User: I have a 72-residue minibinder and its target, a ubiquitin-like domain-containing protein from Oryzias.

Target: MVAQGDVVVPLRPSGIIHRPVVQVKVKSYDGLELPVDLAESEDDMKRLTLQQLKEKIERLPGNPAQMTTETTLTYGGKRLDSNSKTLGEYGLKPKALIQMVVTVHGG

Starting binder: SSPAEERRIRNVSHRFIRKAYSASEEETFDYIDRMSRSDLRLLLKRMERDPNMRKGKFLNYYLYVKYRLGIQ

Modelled complex:
């Protein structure tokens, strides 16, 4: 008689040491707000480009959509549309709320 | 899947995702333990659609959801 085999239970991870992280929030068009970890300092955050921010958003667990030519990020009502500009040049600050909006054209 | 089922998947998934980002890992595992099996199935459907939920910091949640459902 073969004994019933063991069930492998995934280990619950225990404490991880965290460094301070500068975050912004992104609100997706399905209503979910997700924190985006950007950098270990505000100065490092300011040096990130918009393209790098979009790549970080693309990798977020739970983000319902991929960044596409049909989606735009806005901050304070202003479109973020130059991928080579830095977040500092856009005036982004820690804890900024960035909106994802869908632009519908020619429909 | 039906429009009603898609709404349930979205609602269950949003609640979990908000929890996972706002709470500790321990609290998030406890949340998974309190989910019904039907909600866990809906969450798993969402996790299977999102490769980002099956790696990195969400990987252990994904494996635990499958464990709760008796899936590899």
């Amino acid at each position: 008689m073969v004994a019933q085999g063991d069930v492998v239970v995934p280990l619950r991870p225990s404490g991880i040491i965290h460094r301070p992280v500068v975050q912004v929030k992104v609100k997706s068009y399905d209503g979910l707000e997700l924190p985006v970890d950007l950098a270990e300092s505000e100065d490092d955050m300011k040096r990130l480009t918009l393209q790098q921010l979009k790549e970080k958003i693309e990798r977020l667990p739970g983000n319902p959509a991929q960044m596409t030519t049909e989606t735009t990020l806005t901050y304070g009502g202003k479109r973020l549309d130059s991928n080579s500009k830095t977040l500092g040049e856009y005036g982004l600050k820690p804890k900024a709320l960035i909106q994802m909006v869908v632009t519908v054209h020619g429909g | 899947s039906s429009p009603a089922e898609e709404r349930r998947i979205r609602n269950v998934s949003h609640r979990f995702i908000r929890k996972a980002y706002s709470a500790s890992e321990e609290e998030t595992f406890d949340y998974i333990d309190r989910m019904s099996r039907s909600d866990l199935r809906l969450l798993l459907k969402r996790m299977e659609r999102d490769p980002n939920m099956r790696k990195g910091k969400f990987l252990n949640y994904y494996l635990y959801v499958k464990y709760r459902l008796g899936i590899q």

How does the design sit?

Expert: Nothing here has been assayed; the structures and all effects on binding are a model's predictions. The binder has four helices. On helix 1, H14, I17 and R18 lie against target L32, and H14 hydrogen-bonds to target D30. Binder Y21 rests on target L34 and P35 and hydrogen-bonds to the backbone of target P61.

Binder R46, D50, N52, M53 and F58 gather around the target stretch from E58 to G62. Other residues on helices 2 and 4 reach the target's N-terminal segment, from V7 to P13.

User: What happens in a round that mutates the binder with D50Y and L63M?

Expert: Predicted binding is weaker than for the starting design, which remains the parent. D50 hydrogen-bonds to the backbone of target G62, whereas Y50 leans on target P64 instead. M63 loses the leucine's contact with target P10. The binder shifts, gaining a salt bridge from R46 to target D30 but pulling E25 and F29 off the target. Either mutation could be responsible.

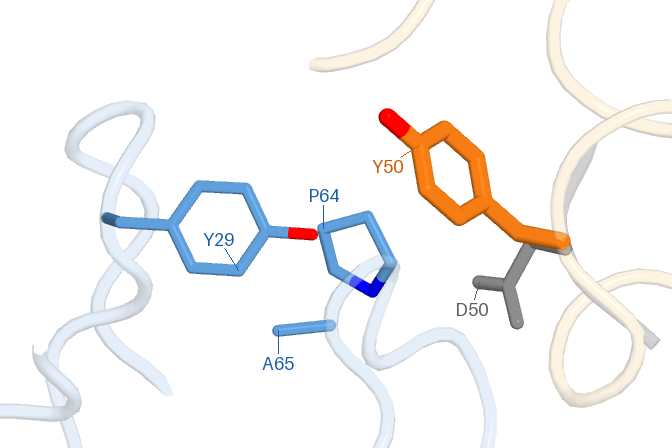
D50Y near target Y29, P64 and A65, with the old side chain gray, the new one orange and target residues blue. Here and below, any dashes link polar atoms that lie close in one sampled model; the description keeps to bonds found in a majority of the models.

User: What about K19L with A23G?

Expert: This pair is predicted to be beneficial, and it becomes the parent. Neither position, on helix 1 or in the following loop, holds a steady target contact before or after. Binder N60 and Y67 even let go of target P13 and P10, so the contacts don't explain the gain. An effect on the binder's own fold is possible.

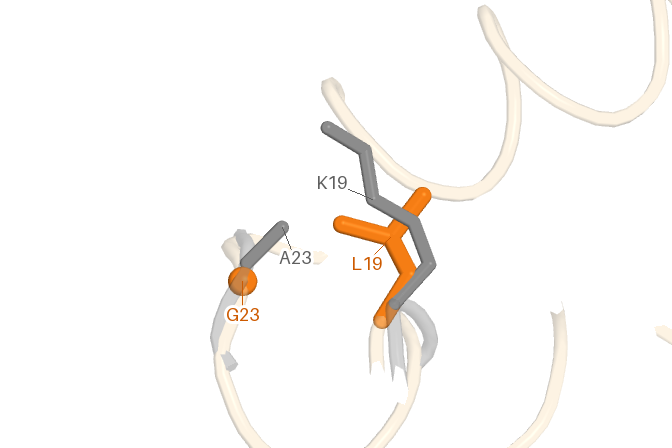
K19L and A23G, with no target residue near enough to be drawn.

User: And H14R with E25Y?

Expert: The variant is expected to be a weaker binder than the parent. H14 hydrogen-bonds to target D30 and nestles against both D30 and L32, while R14 only grazes D30. Arginine might seem a natural partner for aspartate, but the compact ring may simply fit better. On helix 2, Y25 reaches target P13, which the parent's E25 does not hold, without making the pair worthwhile.

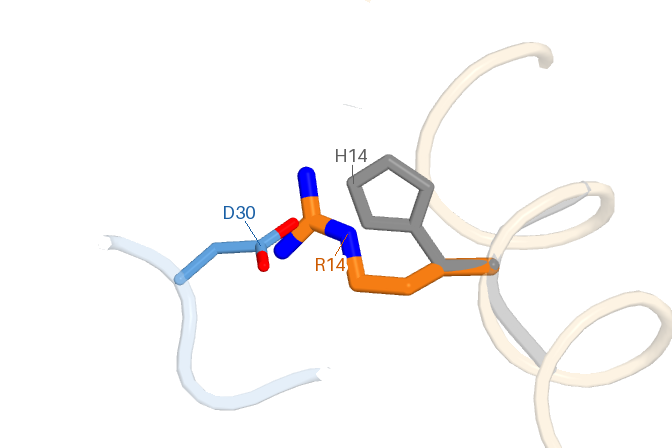
H14R beside target D30.

User: How do E25D and F58L fare?

Expert: They are predicted to be deleterious. D25 just brushes target P13. On helix 4, L58 still meets target P61, but the binder moves. I17 gains contacts, while Y21 loses its hydrogen bond to that proline's backbone and N52 and M53 each lose a contact. Aromatic rings stack well on proline, so leucine may be a poorer support, though E25D could contribute.

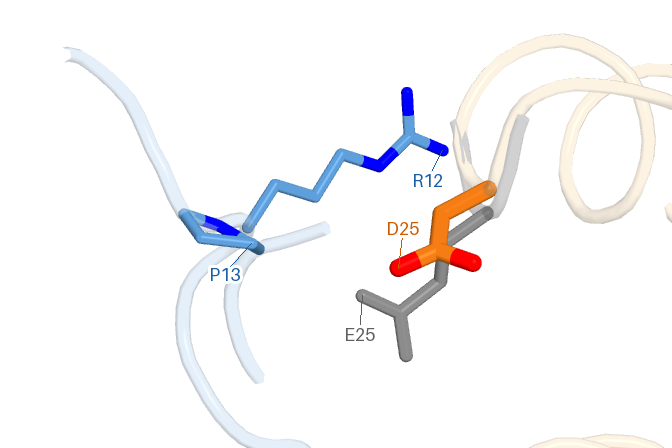
E25D near target R12 and P13.

User: What do I17L and F58R do?

Expert: Predicted binding is far weaker, and no reliable bound arrangement emerges. In the parent, I17 lies on target L32 and F58 on target P61, both nonpolar contacts. Leucine changes the branching at the first and arginine brings charge to the second, and their effects can't be separated.

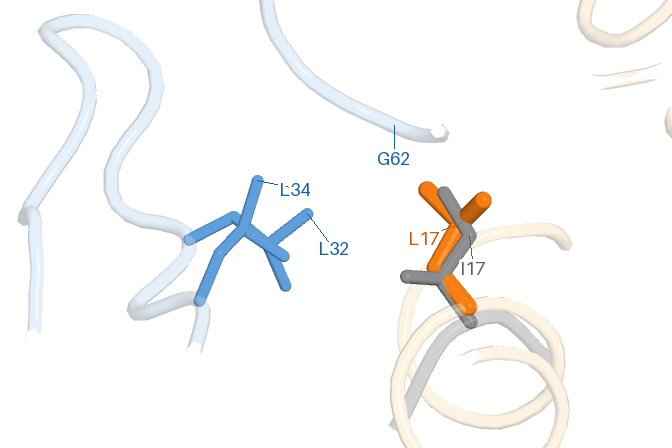
I17L overlaid on the parent's pose, with target L32, L34 and G62.

User: Suppose the round brings R10Q and D50E.

Expert: That is expected to be a weaker binder. Q10 gives up the arginine's faint contact with target D30. E50 keeps the hydrogen bond to the backbone of target G62, but the binder shifts: H14 and I17 come off target L32, although R18 gains a salt bridge to target D30. The longer acid may keep its bond at the expense of helix 1's fit, though R10Q could also cause the movement.

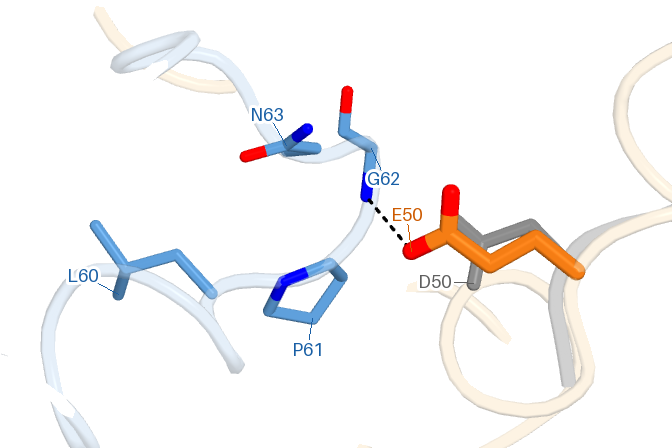
D50E beside target L60, P61, G62 and N63.

User: What about Y21L and L63Q?

Expert: The pair is predicted to be strongly deleterious, leaving the binder's placement uncertain. Y21 does two jobs, covering target L34 and P35 and hydrogen-bonding to the backbone of target P61. Leucine has neither the ring nor the hydroxyl. Binder L63 has no stable target contact in the parent, which makes Y21L the likelier cause, although a polar Q63 could disturb the fold.

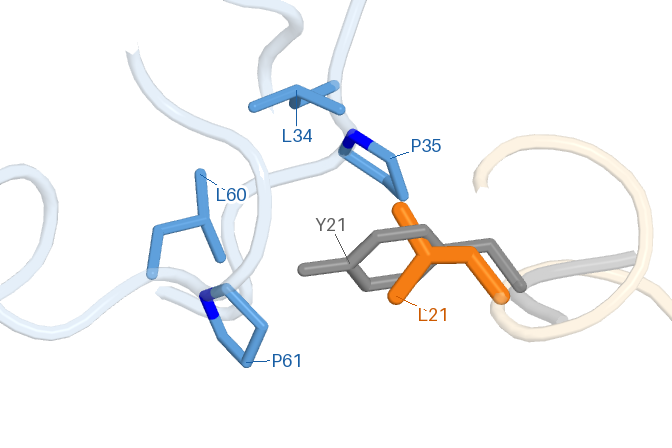
Y21L overlaid on the parent's pose, with target L34, P35, L60 and P61.

User: And F29M with R49Y?

Expert: These are predicted to be neutral, so the parent stays. The pose moves, but neither position, on helices 2 and 3 respectively, engages the target steadily with either side chain. That fits their apparent tolerance of this pair.

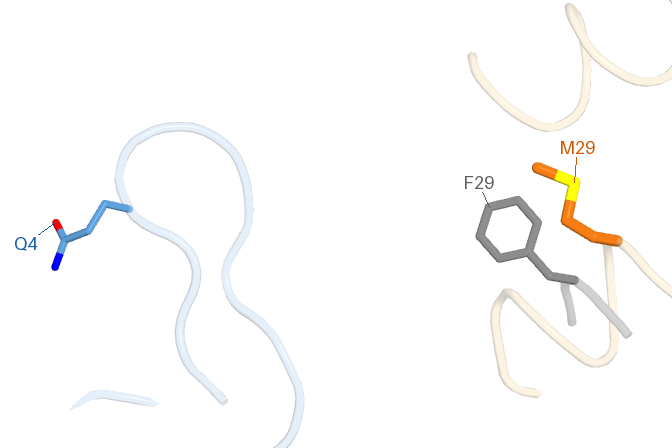
F29M with target Q4.

User: How about F29Y with R46W?

Expert: Predicted binding is weaker. Y29 picks up contacts with target R12 and P13. On helix 3, W46 still lies against target G62 but lacks the arginine's hydrogen bond to its backbone, and binder M53 loses touch with that glycine too. Glycine leaves its backbone accessible to polar partners, so the lost bond plausibly outweighs the new packing.

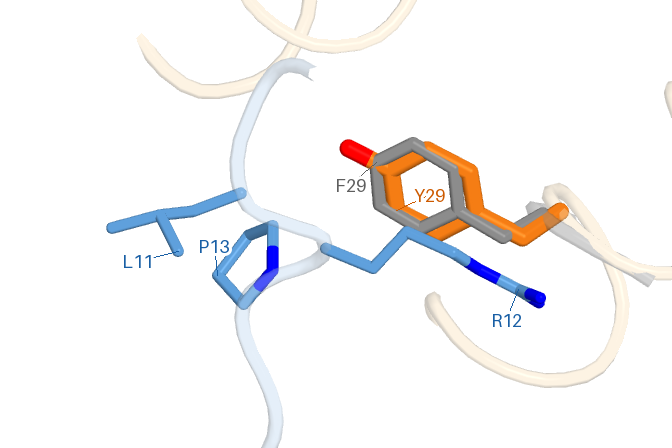
F29Y beside target L11, R12 and P13.

User: What comes of F29Q and F58M?

Expert: This variant is expected to be a weaker binder. Q29, like F29, makes no lasting target contact. M58 stays on target P61, but the pose shifts. As with leucine, a nonaromatic side chain keeps the contact in a design that fares worse. That suggests a ring matters here, though neither mutation is tested alone.

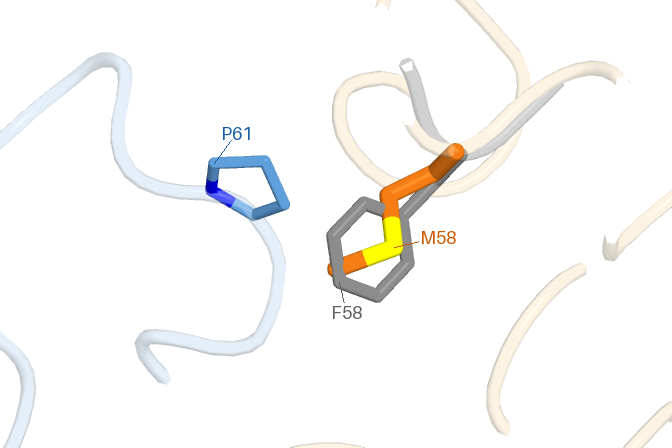
F58M next to target P61.

User: What if the mutations are I17R and N60D?

Expert: Predicted binding is much weaker, with no trustworthy pose. I17R puts a long, charged side chain where isoleucine meets the nonpolar target L32, probably a poor match. N60D adds a charge on helix 4, where the asparagine only skims target P10. I suspect position 17 more, but the pair doesn't prove it.

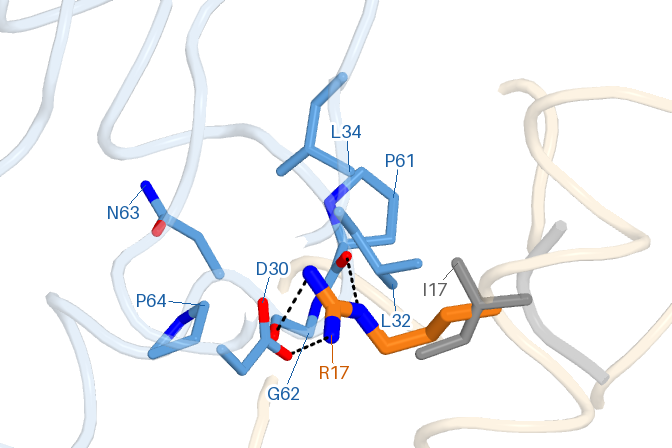
I17R among target D30, L32, L34 and P61 through P64.

User: And Y21L with Y67H?

Expert: They are predicted to be severely deleterious, and the complex has no dependable arrangement. Y67H replaces a helix 4 residue that touches target V2 in the parent. Y21L again removes the ring and hydroxyl serving target L34, P35 and P61. The same result with two different partners strengthens the case that Y21 matters.

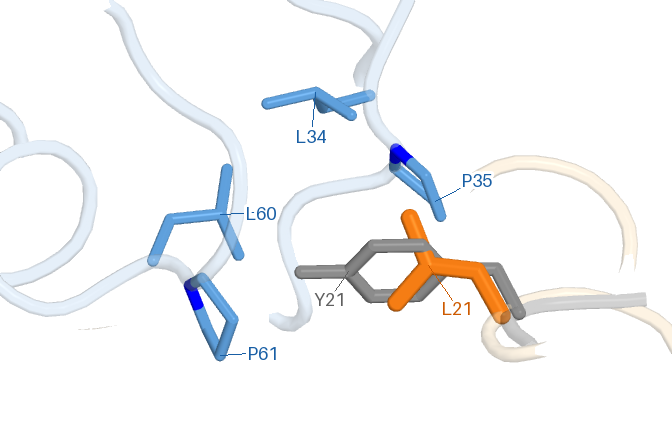
Y21L placed on the parent's pose, near target L34, P35, L60 and P61.

User: What does a round with I17M and E25R give?

Expert: The result is expected to be a far weaker binder, and its position on the target is unresolved. The parent's E25 has no steady target contact, although reversing its charge could still matter. Methionine keeps position 17 nonpolar, as leucine does. With leucine, arginine and methionine all appearing in much poorer variants, the fit against target L32 may depend on isoleucine's branched shape.

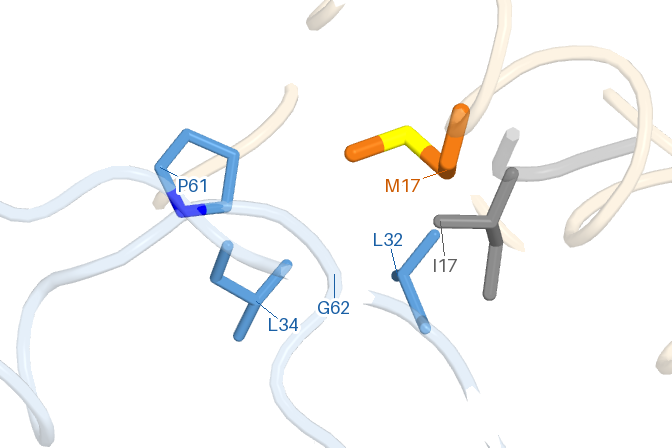
I17M near target L32, L34, P61 and G62.

User: How do R18Y and Y67A turn out?

Expert: Predicted binding is far weaker. R18 lies along target L32, probably using the nonpolar part of its side chain, and Y18 doesn't keep that contact. A67 likewise loses the tyrosine's contact with target V2. Removing a large ring might also loosen the binder's fold, so the blame can't be assigned.

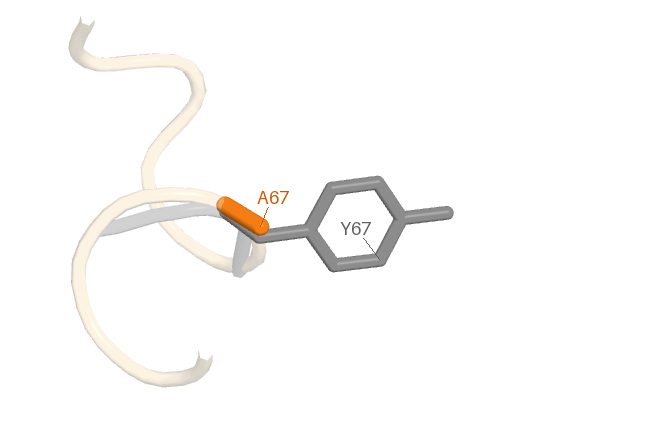
Y67A, with no target residue close enough to be drawn.

User: What about S38R and F58W?

Expert: This variant is expected to be a stronger binder and becomes the parent. Position 38, on helix 3, has no steady target contact as serine or arginine. W58 takes over the contact with target P61, while the pose shifts and binder M53 leaves target G62. Tryptophan's broader ring may cover the proline better, consistent with the poorer leucine, methionine and arginine variants, but S38R may share the credit.

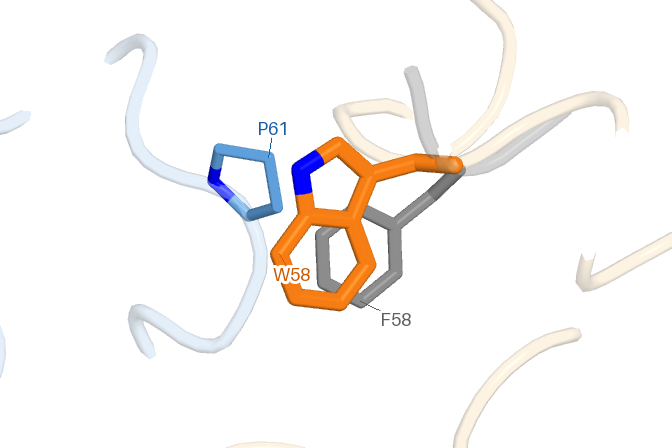
F58W against target P61.

User: And Y21M with M53L?

Expert: The pair is predicted to be strongly deleterious. M21 still covers target L34 and P35 but loses the hydrogen bond to the backbone of target P61. L53, in a binder loop, retains the contact with that proline. The binder shifts, R46 loses its bond to target G62, and N52 comes off target P61. Together with the Y21L rounds, this suggests nonpolar bulk alone is insufficient at position 21, although M53L may add to the damage.

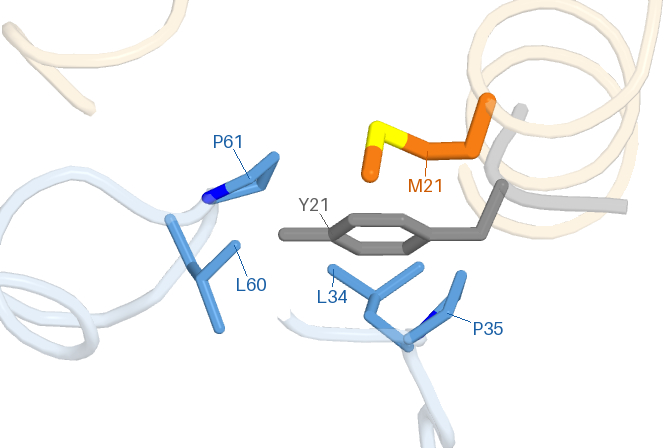
Y21M beside target L34, P35, L60 and P61.

User: Which design comes out best overall?

Expert: The one carrying K19L, A23G, S38R and F58W. Its predicted binding is far stronger than the starting design's, and its interface is modelled with confidence.

Final binder: SSPAEERRIRNVSHRFIRLAYSGSEEETFDYIDRMSRRDLRLLLKRMERDPNMRKGKWLNYYLYVKYRLGIQ

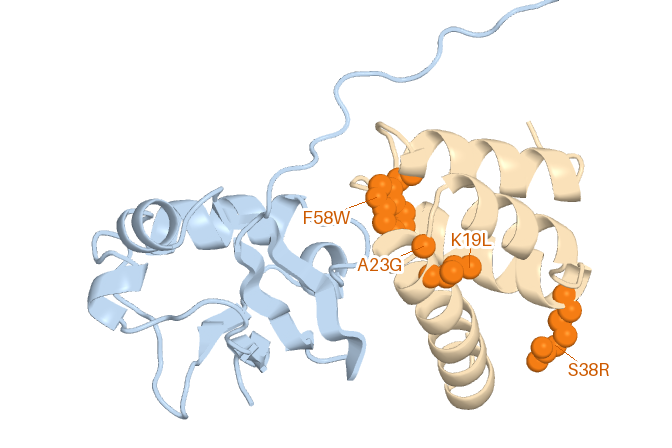
The final complex, with the target pale blue, the binder pale orange and side chains that differ from the start as orange spheres.

User: So what does this target want from a binder?

Expert: The predictions favor a binder that grips two neighboring features. One is the target's nonpolar strand surface at L32, L34 and P35. It suits isoleucine at binder position 17, flanked by H14, which also bonds to target D30, and by R18. Tyrosine at binder position 21 links this surface to the second feature, the target loop around P61 and G62.

That loop suits nonpolar packing on the proline, from binder M53 and an aromatic residue at 58, with tryptophan in the best design. It also offers backbone hydrogen bonds: binder R46 and D50 reach target G62, and binder N52 reaches target E58 and L60.

The predictions argue against replacing I17 or Y21, even with other hydrophobic residues, against losing the ring at 58, and against trading hydrogen bonds for bulk. Added contacts near target R12 and P13 bring no evident benefit. Because every round pairs two mutations, these preferences for individual positions remain inferences.